The target was the protein with UniProt accession Q10081.

Target sequence: MSNLEFVYKYFNSLDVKELYDIYLLRTNVFVVEQKCAYPEVDEIDLKCGHLMLRNANGKLVAYARLIPEQQQTVRIGRVVVDPDERKNGYGRKLMLQALETSKQEFSSSKTFVLSSQEYAQPLYRSVGFKKCSDAYLEDGIPHVEMRLEL

Starting antibody Fv: VH: QVQLVQSGAEVKKPGSSVKVSCKASGYTFTDYYMHWVRQAPGQGLEWIGAIDPSDSYTDYNQKFKGRATITADKSTSTAYMELSSLRSEDTAVYYCAREWEDTYMVYFDYWGQGTLVTVSS VL: QIQLTQSPSSLSASVGDRVTITCSASQSISYMYWYQQKPGKAPKAWIYGASSLESGVPSRFSGSGSGTDYTLTISSLQPEDFATYYCQQYSSYPLTFGGGTKVEIK

All structures and binding effects described here were computed, and none was measured.

## Variant 1: H:Tyr57

Mutating H:tyrosine 57 to glutamine was predicted to destabilize the complex severely. (H: and L: mark the antibody's heavy and light chains, target residues carry no prefix, and each chain is numbered sequentially.) In the parent, the best design so far, this CDR-H2 ring lay against Arg125. The variant could not be placed reliably on the target, so lost packing was only a possible cause. The parent was kept.

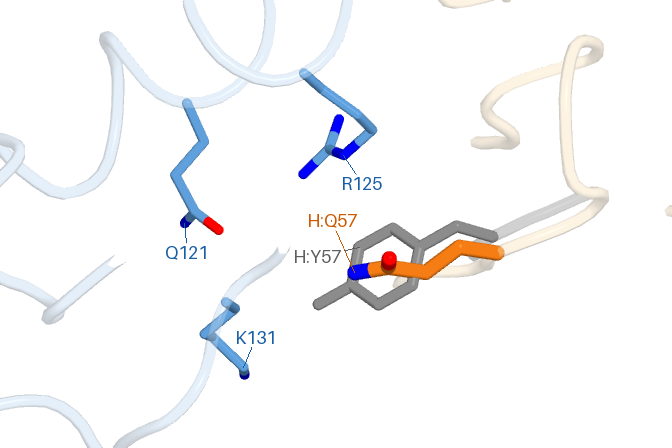
H:tyrosine 57 to glutamine, with the old side chain gray, the new one orange, and the target's Gln121, Arg125 and Lys131 blue. The close-ups each come from a single predicted structure, whose polar contacts are dashed; the text goes by what most predictions agree on, which may be fewer bonds.

## Variant 2: H:Tyr107 and L:Gly49

Combining H:tyrosine 107 to proline with L:glycine 49 to aspartate was predicted to be slightly deleterious, and the pair was dropped. Proline gave up CDR-H3 packing and a hydrogen bond with Lys87. In CDR-L2, the aspartate formed a new salt bridge with Arg86 but also approached Glu33, whose like charge may have offset that gain.

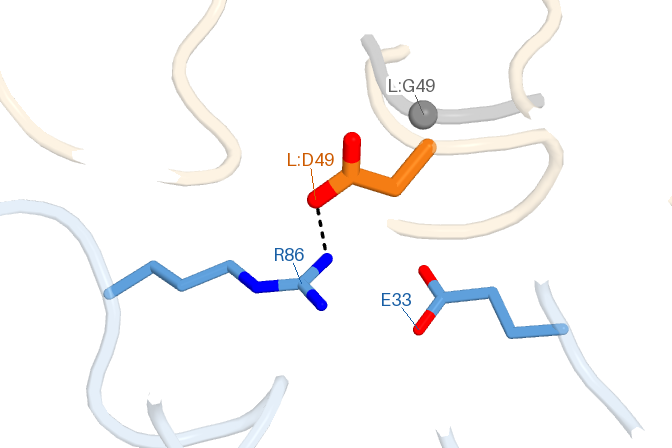
L:glycine 49 to aspartate, beside Glu33 and Arg86.

## Variant 3: H:Ala50, H:Ser54 and H:Tyr107

Together, H:alanine 50 to glutamate, H:serine 54 to tyrosine and H:tyrosine 107 to proline were predicted to be neutral. From previously unengaged CDR-H2 positions, H:Glu50 paired with Arg125 and H:Tyr54 grazed Lys130, while proline again released Lys87. The antibody shifted, and Arg125 gained H:Glu99 as a partner but lost H:Asp52 and H:Asp55. Salt bridges seemed to have been traded without net profit, and the parent stayed.

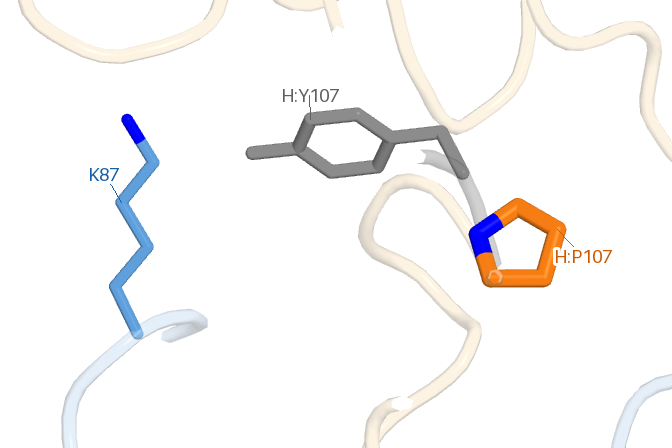
H:tyrosine 107 to proline, shown with Lys87.

## Variant 4: H:Asp102 and H:Tyr107

With H:aspartate 102 to glutamate and H:tyrosine 107 to proline, the antibody was predicted to bind far worse. In the parent's CDR-H3, the aspartate hydrogen-bonded to the backbone of Lys87 and Gly91, and the tyrosine also held Lys87. No trustworthy model of the new complex emerged, so contacts could not explain the decline. The variant was discarded.

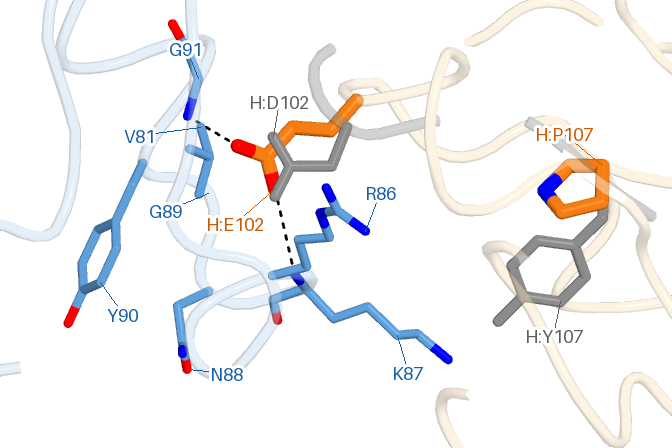
H:aspartate 102 to glutamate and H:tyrosine 107 to proline, near Val81 and the stretch from Arg86 to Gly91.

## Variant 5: H:Ala50, H:Thr103 and H:Tyr107

The combination of H:alanine 50 to glutamate, H:threonine 103 to leucine and H:tyrosine 107 to proline was predicted to stabilize the complex, and it became the parent. Threonine had rested on Val79 and Leu123, whereas leucine, in a shifted pose, lay against helical Ala120 and Leu123. H:Glu50 only brushed Arg125, and proline lost the Lys87 contact. Meanwhile H:Glu99 paired with Arg125 as H:Asp52 moved to Lys130.

Comparison with variant 3 suggested that leucine suited this nonpolar patch better than the smaller, polar threonine. However, those variants also differed at heavy-chain position 54, so its effect was not isolated.

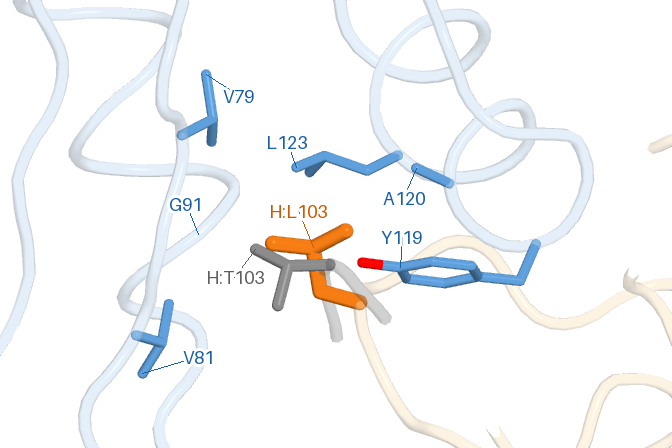
H:threonine 103 to leucine, among Val79, Val81, Tyr119, Ala120 and Leu123.

## Variant 6: H:Tyr33 and H:Met105

Changing H:tyrosine 33 to glutamate and H:methionine 105 to glutamine was predicted to be tolerated, without gain. In CDR-H1, ring packing on Arg125 gave way to a salt bridge and contact with Pro122. The glutamine lay against Tyr119, whereas methionine had met Lys87. H:Asp52 and H:Asp55 lost their bridges to Lys130, which may have cancelled any benefit. Neither mutation was retained.

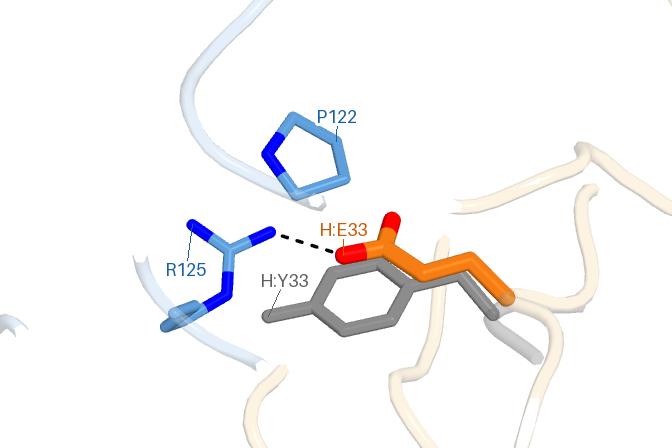
H:tyrosine 33 to glutamate near Pro122 and Arg125, with the parent superimposed on the new pose.

## Variant 7: H:Asp102 and H:Tyr104

A variant carrying H:aspartate 102 to glutamate and H:tyrosine 104 to tryptophan was predicted to bind about as well as the parent, which was kept. The longer acid turned a glancing contact with Gly89 into a hydrogen bond to its backbone. Tryptophan preserved packing on Val81 and Arg86 and added Val80, but gave up Tyr119 and the hydrogen bond to the Val81 backbone. These changes apparently balanced.

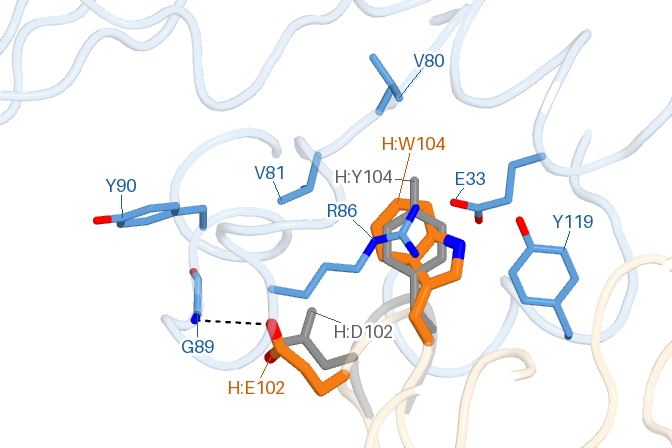
H:tyrosine 104 to tryptophan and H:aspartate 102 to glutamate, with Val80, Val81, Arg86, Gly89 and Tyr119.

## Variant 8: H:Glu50, H:Asp102 and H:Leu103

Reverting H:glutamate 50 to alanine, alongside H:aspartate 102 to glutamate and H:leucine 103 to proline, was predicted to be damaging. Alanine lost the faint Arg125 contact, and H:Glu102 merely skimmed Lys87 and Gly89. Proline kept Leu123 but exchanged Ala120 for Tyr119. Its short, rigid ring may have fitted the patch less well, although the mutations' effects could not be separated. The set was rejected.

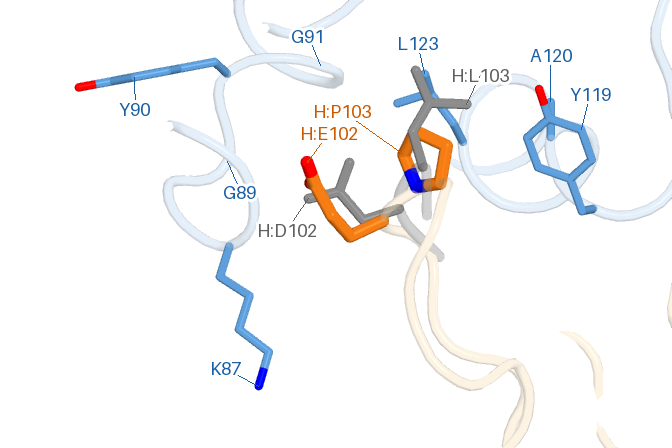
H:leucine 103 to proline and H:aspartate 102 to glutamate, with Lys87, Gly89, Tyr119, Ala120 and Leu123.

## Variant 9: H:Trp100

Mutation of H:tryptophan 100 to glycine was predicted to be advantageous and was carried forward. Both residues made only marginal contact with Pro122, so the contacts did not explain the result. Removing a bulky, little-used ring may have let CDR-H3 settle more comfortably.

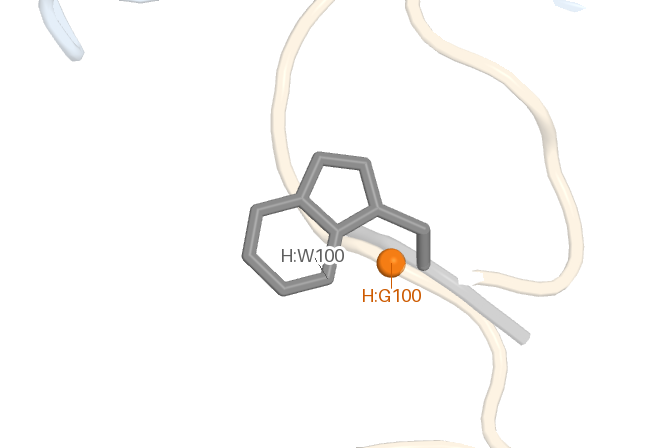
H:tryptophan 100 to glycine, with no target residue near enough to be drawn.

## Variant 10: H:Gly100, H:Asp102 and L:Ser91

The mutations H:glycine 100 to tryptophan, H:aspartate 102 to glutamate and L:serine 91 to threonine were predicted to be neutral overall, leaving the parent in place. The restored tryptophan still hardly reached Pro122. Where the old residues had made only light contact, glutamate lay against Lys87 and hydrogen-bonded to the Gly89 backbone, and the CDR-L3 threonine met Pro142. These gains may have compensated for losing the glycine.

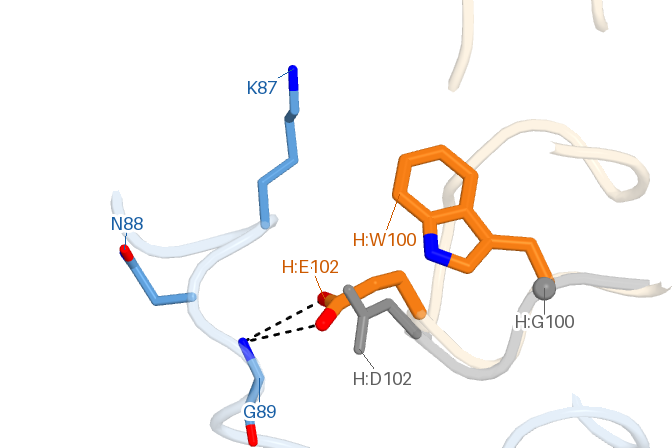
H:aspartate 102 to glutamate and H:glycine 100 to tryptophan, shown with Lys87, Asn88 and Gly89.

## Variant 11: H:Tyr33 and L:Ala50

Predicted binding changed little on mutating H:tyrosine 33 to tryptophan and L:alanine 50 to threonine, and neither was adopted. Tryptophan leaned on Arg125 as tyrosine had, suggesting that either ring could serve beside the arginine. The CDR-L2 position made no lasting contact before or after. Hydrogen bonds from H:Ser54 to Lys130 and from L:Tyr90 to Arg125 disappeared without evident net cost.

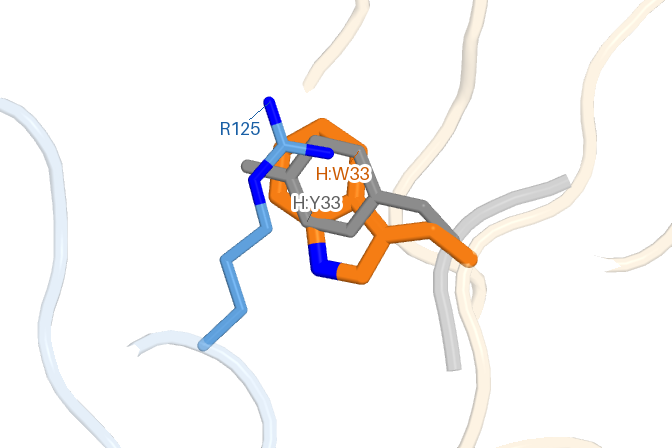
H:tyrosine 33 to tryptophan, next to Arg125.

## Variant 12: H:Met105 and L:Glu54

Pairing H:methionine 105 to glutamate with L:glutamate 54 to tyrosine was predicted to be deleterious, so the parent stood. H:Glu105 lay along Lys87 like the methionine but formed no salt bridge, and the CDR-L2 tyrosine stayed at that lysine's fringe, as the acid had. Despite new contacts elsewhere, the bridge from H:Glu101 to Arg92 and the packing of H:Leu103 on Tyr119 were lost. Placing an unpaired charge in a packing site may have contributed to the cost.

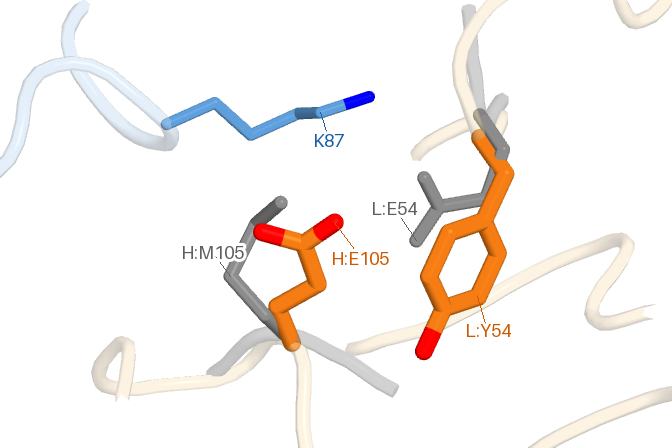
H:methionine 105 to glutamate and L:glutamate 54 to tyrosine, around Lys87.

## Variant 13: H:Glu101

On its own, H:glutamate 101 to tyrosine was predicted to be beneficial, and it entered the parent. The CDR-H3 glutamate had formed a salt bridge with Arg92 and touched Ser126. Tyrosine packed against both and reached Pro122 as well. Covering this helical surface with a ring apparently outweighed losing the charge pair, along with hydrogen bonds from H:Ser54 and L:Tyr90.

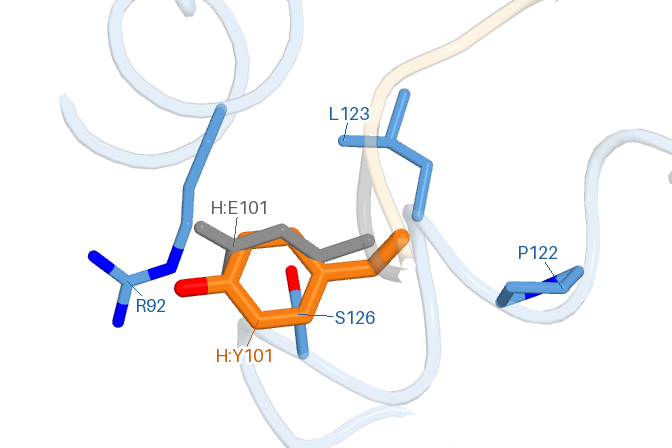
H:glutamate 101 to tyrosine, among Arg92, Pro122, Leu123 and Ser126.

## Variant 14: H:Asp102 and L:Ser30

Introducing H:aspartate 102 to glutamate with L:serine 30 to threonine was predicted to be neutral, and the parent was unchanged. Aspartate had only grazed Gly89, while glutamate hydrogen-bonded to the backbone of Lys87, Asn88 and Gly89. The CDR-L1 threonine kept serine's contacts with Gln34, Gln117 and Tyr119 and added packing on Gln117, but H:Leu103 lost Tyr119. The new hydrogen bonds may have done little more than replace bonds to water.

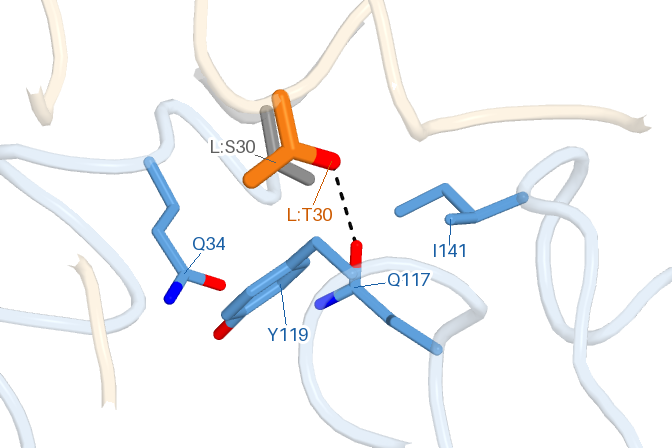
L:serine 30 to threonine, with Gln34, Gln117, Tyr119 and Ile141.

## The resulting design

Variant 13 was the best overall and was predicted to bind far better than the starting antibody. It carried H:alanine 50 to glutamate, H:tryptophan 100 to glycine, H:glutamate 101 to tyrosine, H:threonine 103 to leucine and H:tyrosine 107 to proline.

Final sequence: VH: QVQLVQSGAEVKKPGSSVKVSCKASGYTFTDYYMHWVRQAPGQGLEWIGEIDPSDSYTDYNQKFKGRATITADKSTSTAYMELSSLRSEDTAVYYCAREGYDLYMVPFDYWGQGTLVTVSS VL: QIQLTQSPSSLSASVGDRVTITCSASQSISYMYWYQQKPGKAPKAWIYGASSLESGVPSRFSGSGSGTDYTLTISSLQPEDFATYYCQQYSSYPLTFGGGTKVEIK

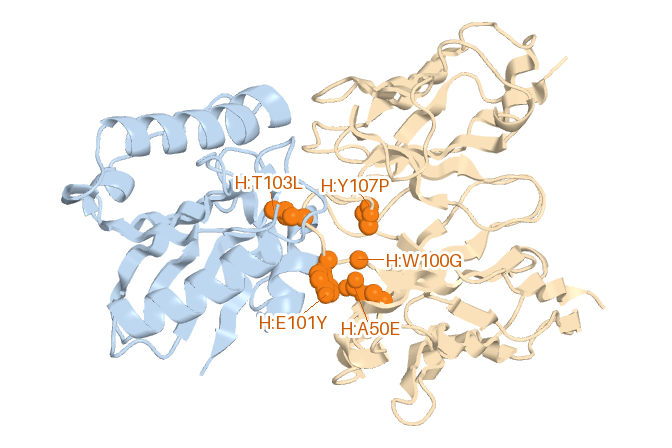
The whole final complex, with the target pale blue, the antibody pale orange, and side chains that differ from the start as orange spheres.

The predictions favored aromatic and nonpolar side chains in the middle of CDR-H3. H:Tyr101 covered Arg92, Pro122 and Ser126, H:Leu103 met Tyr119, Ala120 and Leu123, H:Tyr104 spanned Val81, Arg86 and Tyr119, and H:Met105 lay along Lys87. H:Gly100 was preferred to a scarcely engaged tryptophan. Only the gains from H:Gly100 and H:Tyr101 were isolated.

Around this core, the favored design faced basic residues with acids: H:Glu50 and H:Glu99 at Arg125, flanked by H:Tyr33, and H:Asp52 and H:Asp55 at Lys130. The light chain supplied both packing and hydrogen bonds, with L:Ser30 and L:Tyr31 around Gln34 and Tyr119, and L:Tyr90 and L:Tyr93 beside Glu118.

The predictions argued against H:Gln57 in the starting antibody and, with the caveat that they came with other mutations, against H:Pro103, H:Glu105, L:Tyr54 and an acid close to Glu33. H:Glu102 often added hydrogen bonds yet never appeared in an improved variant, so extra polar contacts alone were a poor guide to predicted binding.